Binder design against a Helobdella robusta nuclear receptor domain-containing protein

Target: CRICGEKASGFHYGANTCEACKGFFRRSLQRKESYRCFGSGDCTIQPGKRSACAACRYKKCLALGMSKD

Starting minibinder: QHLSLAYRRKLREVRIIVDEAGEELAEEMQDIAVKVGSREARRIVEDYVDFHSEKIREVERSLGDLERLKERILAEFRRRADSSIAELRRLLNQ

Predicted structure:
């Protein structure tokens, strides 16, 4: 997974991701309110802790070119 | 289609469903925690994320135990069936 480093399940939304990051991106697209980061917007996204900062996880999704197209 | 392929797909779905439910709760509590903005609010979220990870490892162990049980039972079926087939082949060759 290009987002969190877990084993990827396939190409989803334009990036190679696991099922969890696929589902996270889908939920994030439907979201009205932006995520906020507790820190400086540069949290590390890693296995076992990928949910610790939704803002930085989503930022990484967008930086890798993930989109609903 | 092999039953083992369908079975493995369903086991992965169980993990996926449980994992997603835990993540949605982490996202919900983060929305509240950032409005509070304190170190304690951040710690509550971090403790939950650790708890979620521990529970997913527990799910993975349980699924692994089930997979091992399945493999053991299928091997028992093979051995018992081979014994019966061998007896039937002896009878056929009379």
């Amino acid at each position: 997974c290009r987002i969190c480093g877990e084993k990827a399940s396939g190409f989803h939304y334009g990036a190679n991701t696991c099922e969890a990051c696929k589902g996270f991106f889908r939920r994030s697209l439907q979201r009205k309110e932006s995520y906020r980061c507790f820190g400086s917007g540069d949290c590390t996204i890693q296995p076992g802790k990928r949910s610790a900062c939704a803002a930085c996880r989503y930022k990484k999704c967008l930086a890798l070119g993930m989109s609903k197209d | 289609q092999h039953l083992s392929l369908a079975y493995r797909r369903k086991l992965r779905e169980v993990r996926i469903i449980v994992d997603e439910a835990g993540e949605e709760l982490a996202e919900e509590m983060q929305d509240i925690a950032v409005k509070v903005g304190s170190r304690e609010a951040r710690r509550i979220v971090e403790d939950y994320v650790d708890f979620h990870s521990e529970k997913i490892r527990e799910v993975e162990r349980s699924l692994g135990d089930l997979e091992r049980l399945k493999e053991r039972i299928l091997a028992e079926f093979r051995r018992r069936a081979d014994s019966s087939i061998a007896e039937l082949r002896r009878l056929l060759n009379q």

All structures and binding changes here are predictions, not measurements.

Round 1. Is predicted binding diminished by E24K, E27F and D31E, relative to the parent (the best design so far)?

Result: Yes, greatly, with no reliable pose. In the parent's first helix, Glu24 rests against target Arg27, Glu27 packs on target Phe24 and pairs with Arg27, and Asp31 pairs with target Arg31. Swapping acids for lysine and phenylalanine probably suits this positive surface poorly.

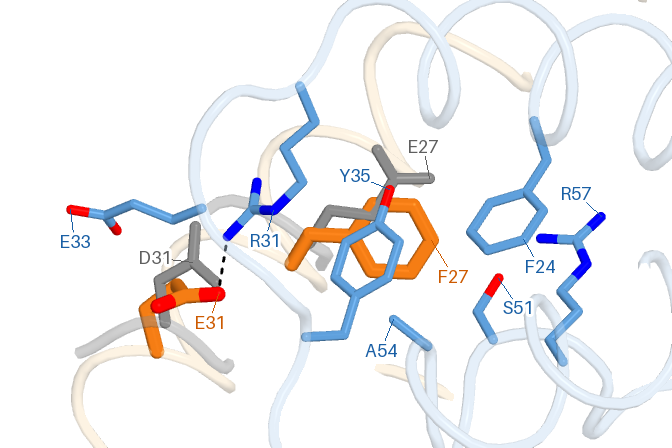
E27F and D31E near target Phe24 and Arg31, with old side chains gray, new ones orange and target residues blue. Here and below, any dashes link polar atoms that lie close in one sampled model; a bond that most other predictions lack is treated as absent in the text.

Round 2. Following I16Y, E27S and D50E, how does the binder compare with the parent?

Result: Predicted binding is far worse, and its placement is uncertain. Ile16 had packed on target Glu19, and Asp50, in the second helix, had paired with target Lys49. Serine lacks Glu27's reach and charge, a plausible but unisolated cause.

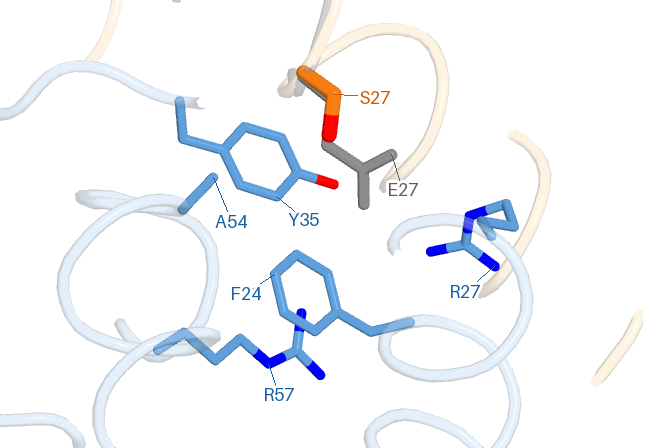
E27S beside target Phe24 and Arg27.

Round 3. Could E23D with D82E cost the binder some grip?

Result: No, the modelled grip stays about the same. Glu23 forms salt bridges with target Arg27, Arg50 and Arg57 and hydrogen-bonds to Ser51. The shorter aspartate keeps only Arg50 and Arg57, but binder Glu24 now pairs with Arg27, perhaps compensating. Position 82, in the third helix, makes no lasting target contact.

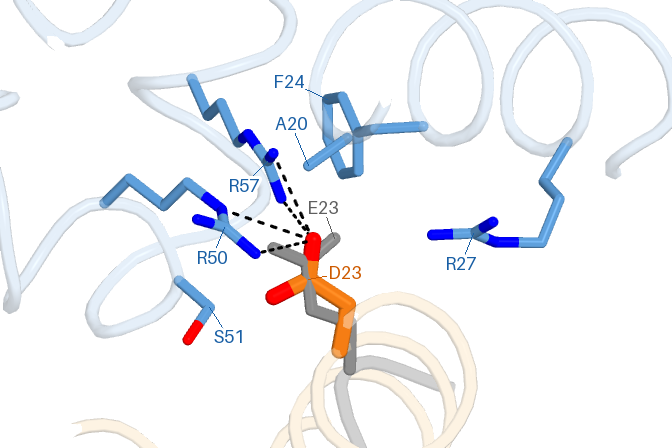
E23D among target Arg27, Arg50 and Arg57.

Round 4. Should I prioritize E23Q with A26N?

Result: No, predicted binding falls. Neutral Gln23 trades the salt bridges for a hydrogen bond to target Arg57, while Asn26, like alanine, only grazes target Ser51. Binder Ser53 also loses its hydrogen bond to target Gly48. The missing charge is the likelier cause.

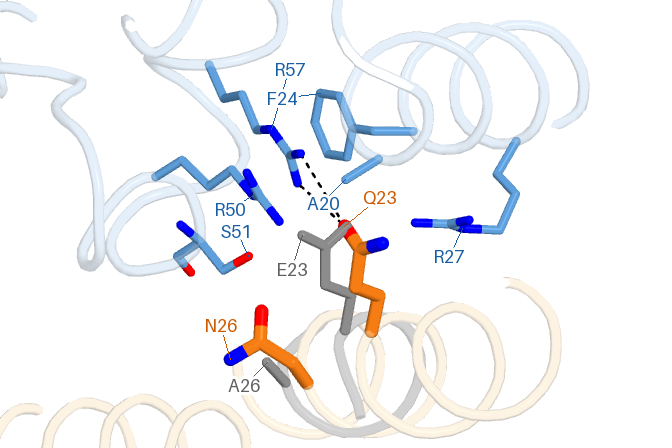
E23Q and A26N near target Ser51 and Arg57.

Round 5. Do D19K, D31A and A41E strengthen binding?

Result: No, predicted binding is much weaker, without a dependable pose. The changes remove the aspartates paired with target Arg50 and Arg31 and put a charge where Ala41 brushed target Phe38. Lys19 may also repel Arg50.

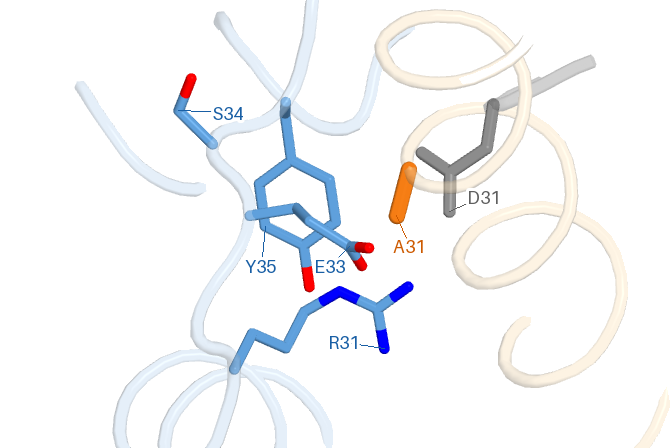
D31A beside target Arg31.

Round 6. Is binding diminished in the I16Q, S53N variant?

Result: No, it is predicted to be essentially undiminished. Gln16 packs on target Glu19 as isoleucine did. Asn53 preserves serine's packing and hydrogen bond with the backbone of target Gly48, so both substitutes seem able to do the old jobs.

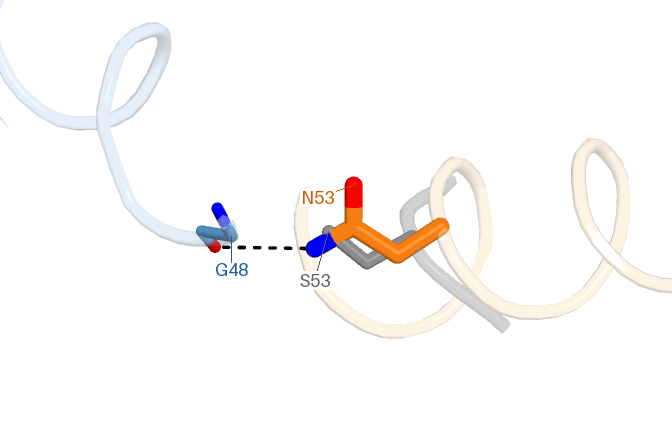
S53N beside target Gly48.

Round 7. Following V45A, D50E and S53A, how does the binder compare with the parent?

Result: It is predicted to bind worse. Ala45 loses valine's light touch on target Ala52, Glu50 drops the salt bridge to target Lys49, and Ala53 has no hydroxyl to offer target Gly48. Together these losses probably loosen the second helix from this loop.

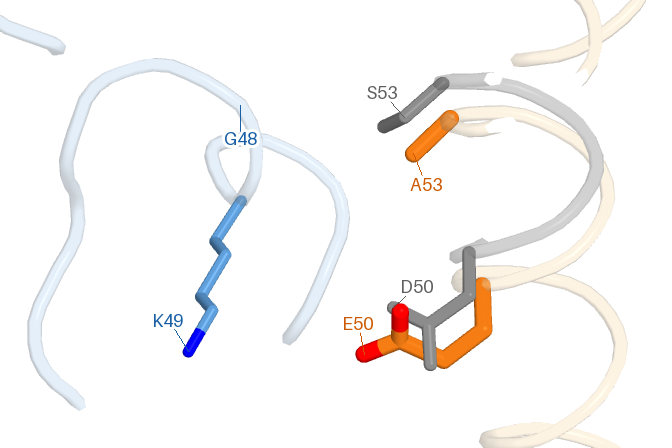
S53A and D50E beside target Gly48 and Lys49.

Round 8. Could I16V with E20T cost the binder some grip?

Result: No, the computed grip holds. Val16 still packs on target Glu19. Thr20 gives up salt bridges to target Arg26 and Arg27 and merely skims the latter, so those pairings appear dispensable here.

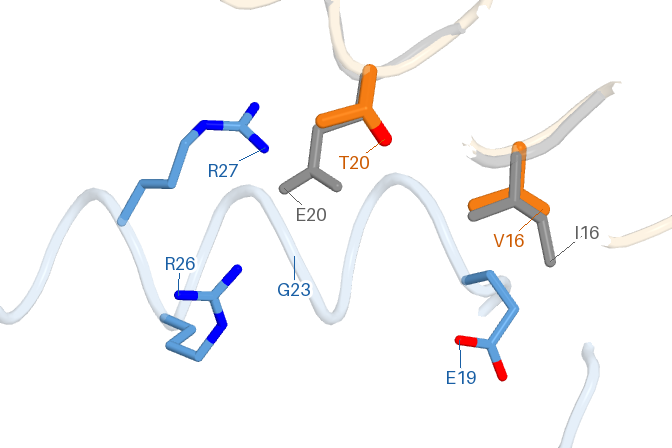
E20T and I16V near target Glu19, Arg26 and Arg27.

Round 9. Should I prioritize E23I with E24D?

Result: No, predicted binding falls steeply and no convincing pose emerges. Isoleucine cannot reproduce Glu23's pairing with the target's arginines, which fits round 4. Shortening Glu24, which lay against target Arg27, may contribute.

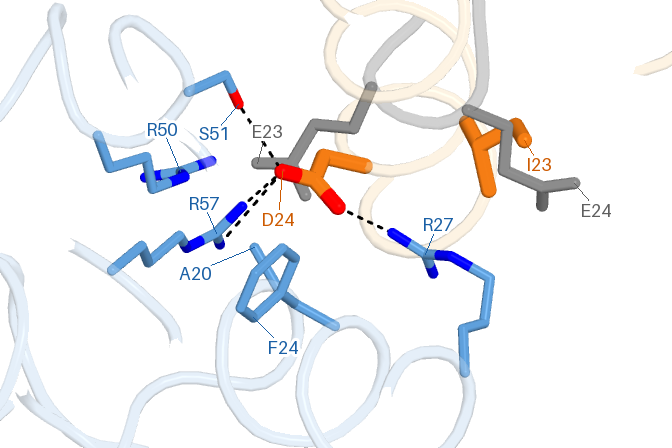
E23I and E24D near target Arg27, Arg50 and Arg57.

Round 10. Do D19Y and A26I strengthen binding?

Result: No, predicted binding stays about the same. Tyr19 replaces the salt bridge to target Arg50 with a hydrogen bond and packs on target Ala20, while Ile26 settles against target Ser51. These gains may be offset, since binder Ile16 leaves target Glu19, Glu23 loses Arg50, and Ser53 loses its hydrogen bond.

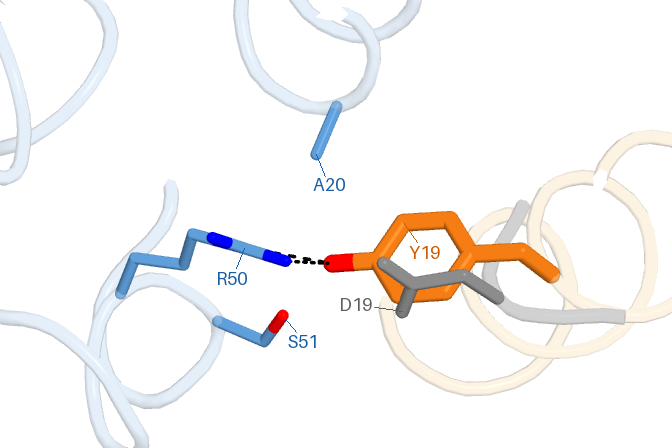
D19Y beside target Ala20 and Arg50.

Round 11. Is binding diminished in the Y7H, E54A variant?

Result: No, predicted binding is greatly enhanced, and this variant becomes the parent. Neither position 7 in the first helix nor 54 in the second touches the target steadily, before or after, so contacts do not explain the gain. Alanine favors helices, so an effect on the binder's fold is possible.

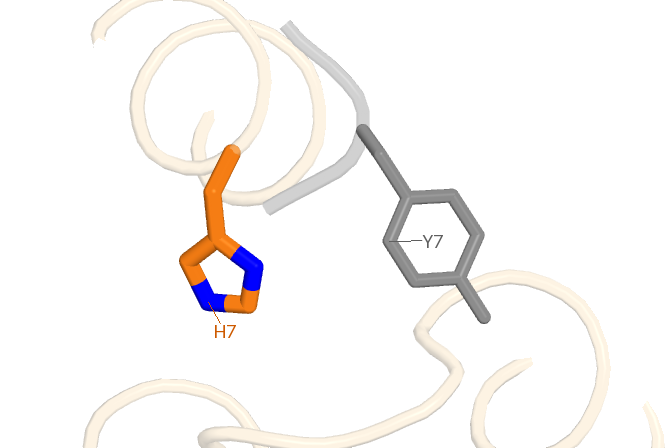
Y7H with the old binder laid onto the new pose and no target residue close enough to draw.

Round 12. Following D19W, Q30W and D31W, how does the binder compare with the parent?

Result: It is expected to bind far worse, with no trustworthy pose. The changes remove salt bridges to target Arg50 and Arg31, along with Gln30's hydrogen bonds to the backbone of target Ser51 and Ala54. Bulky tryptophans may also crowd the interface.

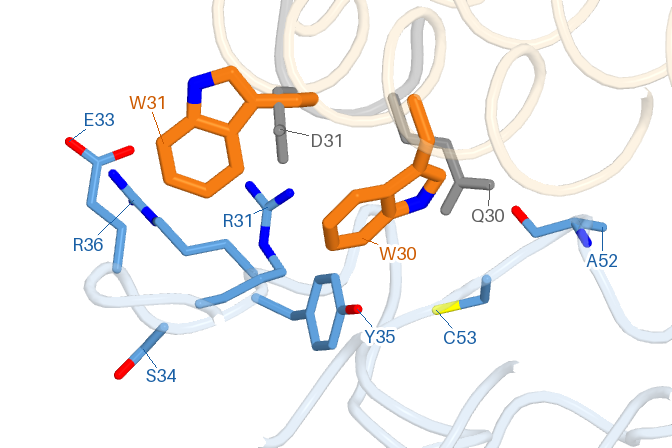
Q30W and D31W near target Arg31, Tyr35 and Ala52.

Round 13. Could D19Y, V34Q and R42M cost the binder some grip?

Result: Yes, the predicted grip loosens sharply, leaving the pose unresolved. Val34 had packed on target Arg36 and Phe38, and Arg42 on Phe38. Because Tyr19 was tolerated in round 10, suspicion falls on this patch, where polar glutamine may replace valine poorly.

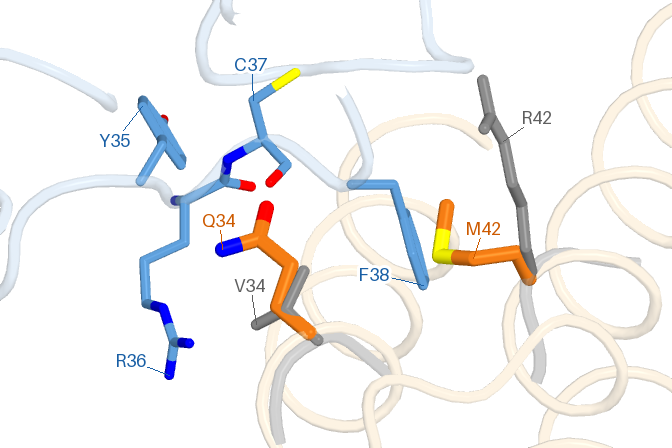
V34Q and R42M near target Arg36 and Phe38, with the variant laid onto the earlier design's pose.

Round 14. Should I prioritize H7Y, R12K and Q30N?

Result: No, predicted binding drops a long way. Asn30 keeps glutamine's hydrogen bonds to the backbone of target Ser51 and Ala54, and positions 7 and 12 still lack steady target contacts. The contacts leave the drop unexplained. Undoing Y7H may matter, but it is not tested alone.

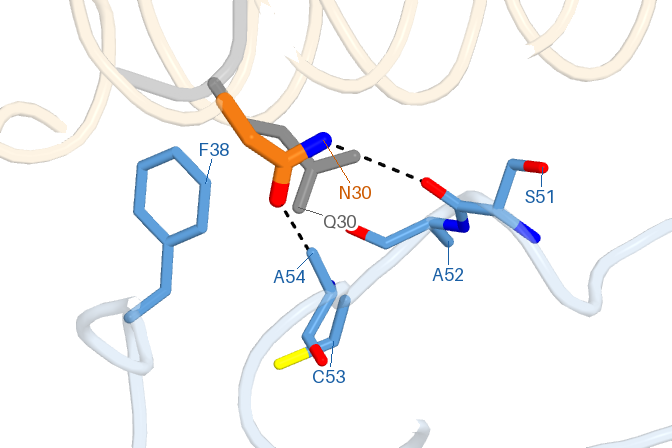
Q30N beside target Ser51 and Ala54.

Round 15. Do E24M, I73V and F77L strengthen binding?

Result: Yes, predicted binding strengthens, and these changes join Y7H and E54A in the parent. Met24 packs on target Arg27 as glutamate did, and may suit the hydrocarbon part of that side chain. Val73 and Leu77, in the third helix, make no steady target contact, like their predecessors, but could alter the fold. The gain comes despite binder Ser53 losing its hydrogen bond, and no single change can be credited.

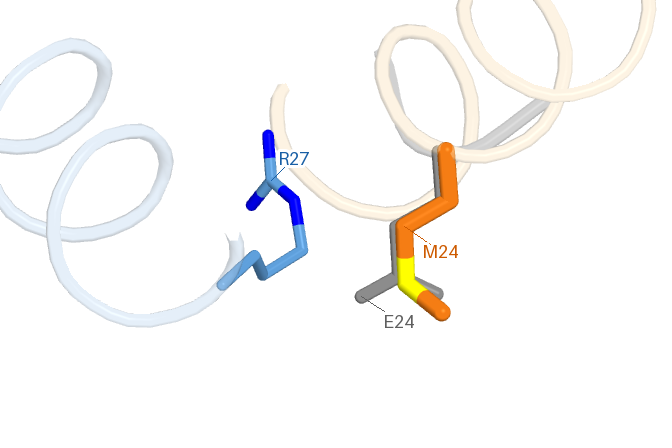
E24M beside target Arg27.

Round 16. Is binding diminished in the I16M, E23D, V49M variant?

Result: Yes, the predicted loss is large. Met16 still packs on target Glu19. Asp23 loses target Arg27, though it gains a hydrogen bond to Ser51, and Met24 cannot supply the substitute salt bridge seen in round 3. Met49 shifts from target Lys49 toward Ala52, while binder Asp50 and Ser53 lose hold of target Lys49 and Gly48. Either disturbance could be responsible.

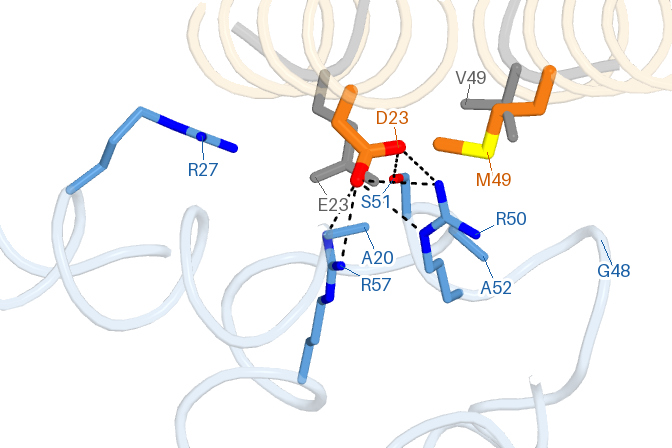
E23D and V49M near target Arg27, Arg50, Ser51 and Ala52.

The best design comes from round 15. It carries Y7H, E24M, E54A, I73V and F77L, has a confidently modelled interface, and is predicted to bind far better than the start.

Final sequence: QHLSLAHRRKLREVRIIVDEAGEMLAEEMQDIAVKVGSREARRIVEDYVDFHSAKIREVERSLGDLERLKERVLAELRRRADSSIAELRRLLNQ

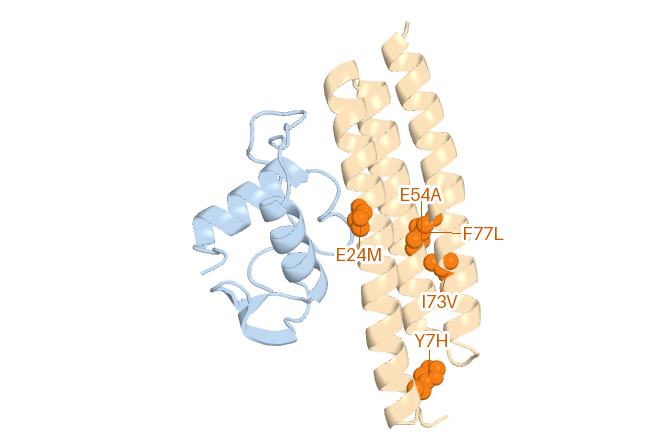
The final complex, with the target pale blue, the binder pale orange and side chains that differ from the start as orange spheres.

The predictions favor an acidic first helix facing the target's arginines: Glu23 toward Arg27, Arg50 and Arg57, Glu27 toward Arg27 and Phe24, and Asp31 toward Arg31. They also favor keeping binder Gln30 against the target's backbone, Val34 and Arg42 on target Phe38, and Val49, Asp50 and a small polar residue at 53 along the target loop at Gly48 to Ala52. Binder positions 16 and 20 appear more forgiving, 19 accepts aspartate or tyrosine, and 24 accommodates methionine. His7, Ala54, Val73 and Leu77 are worth retaining in the binder despite lacking steady target contacts.

Variants that neutralize position 23 or 27, add lysines facing the arginines, or crowd the interface with tryptophans all fare worse in the predictions. Each carries several changes, so these cautions remain inferences.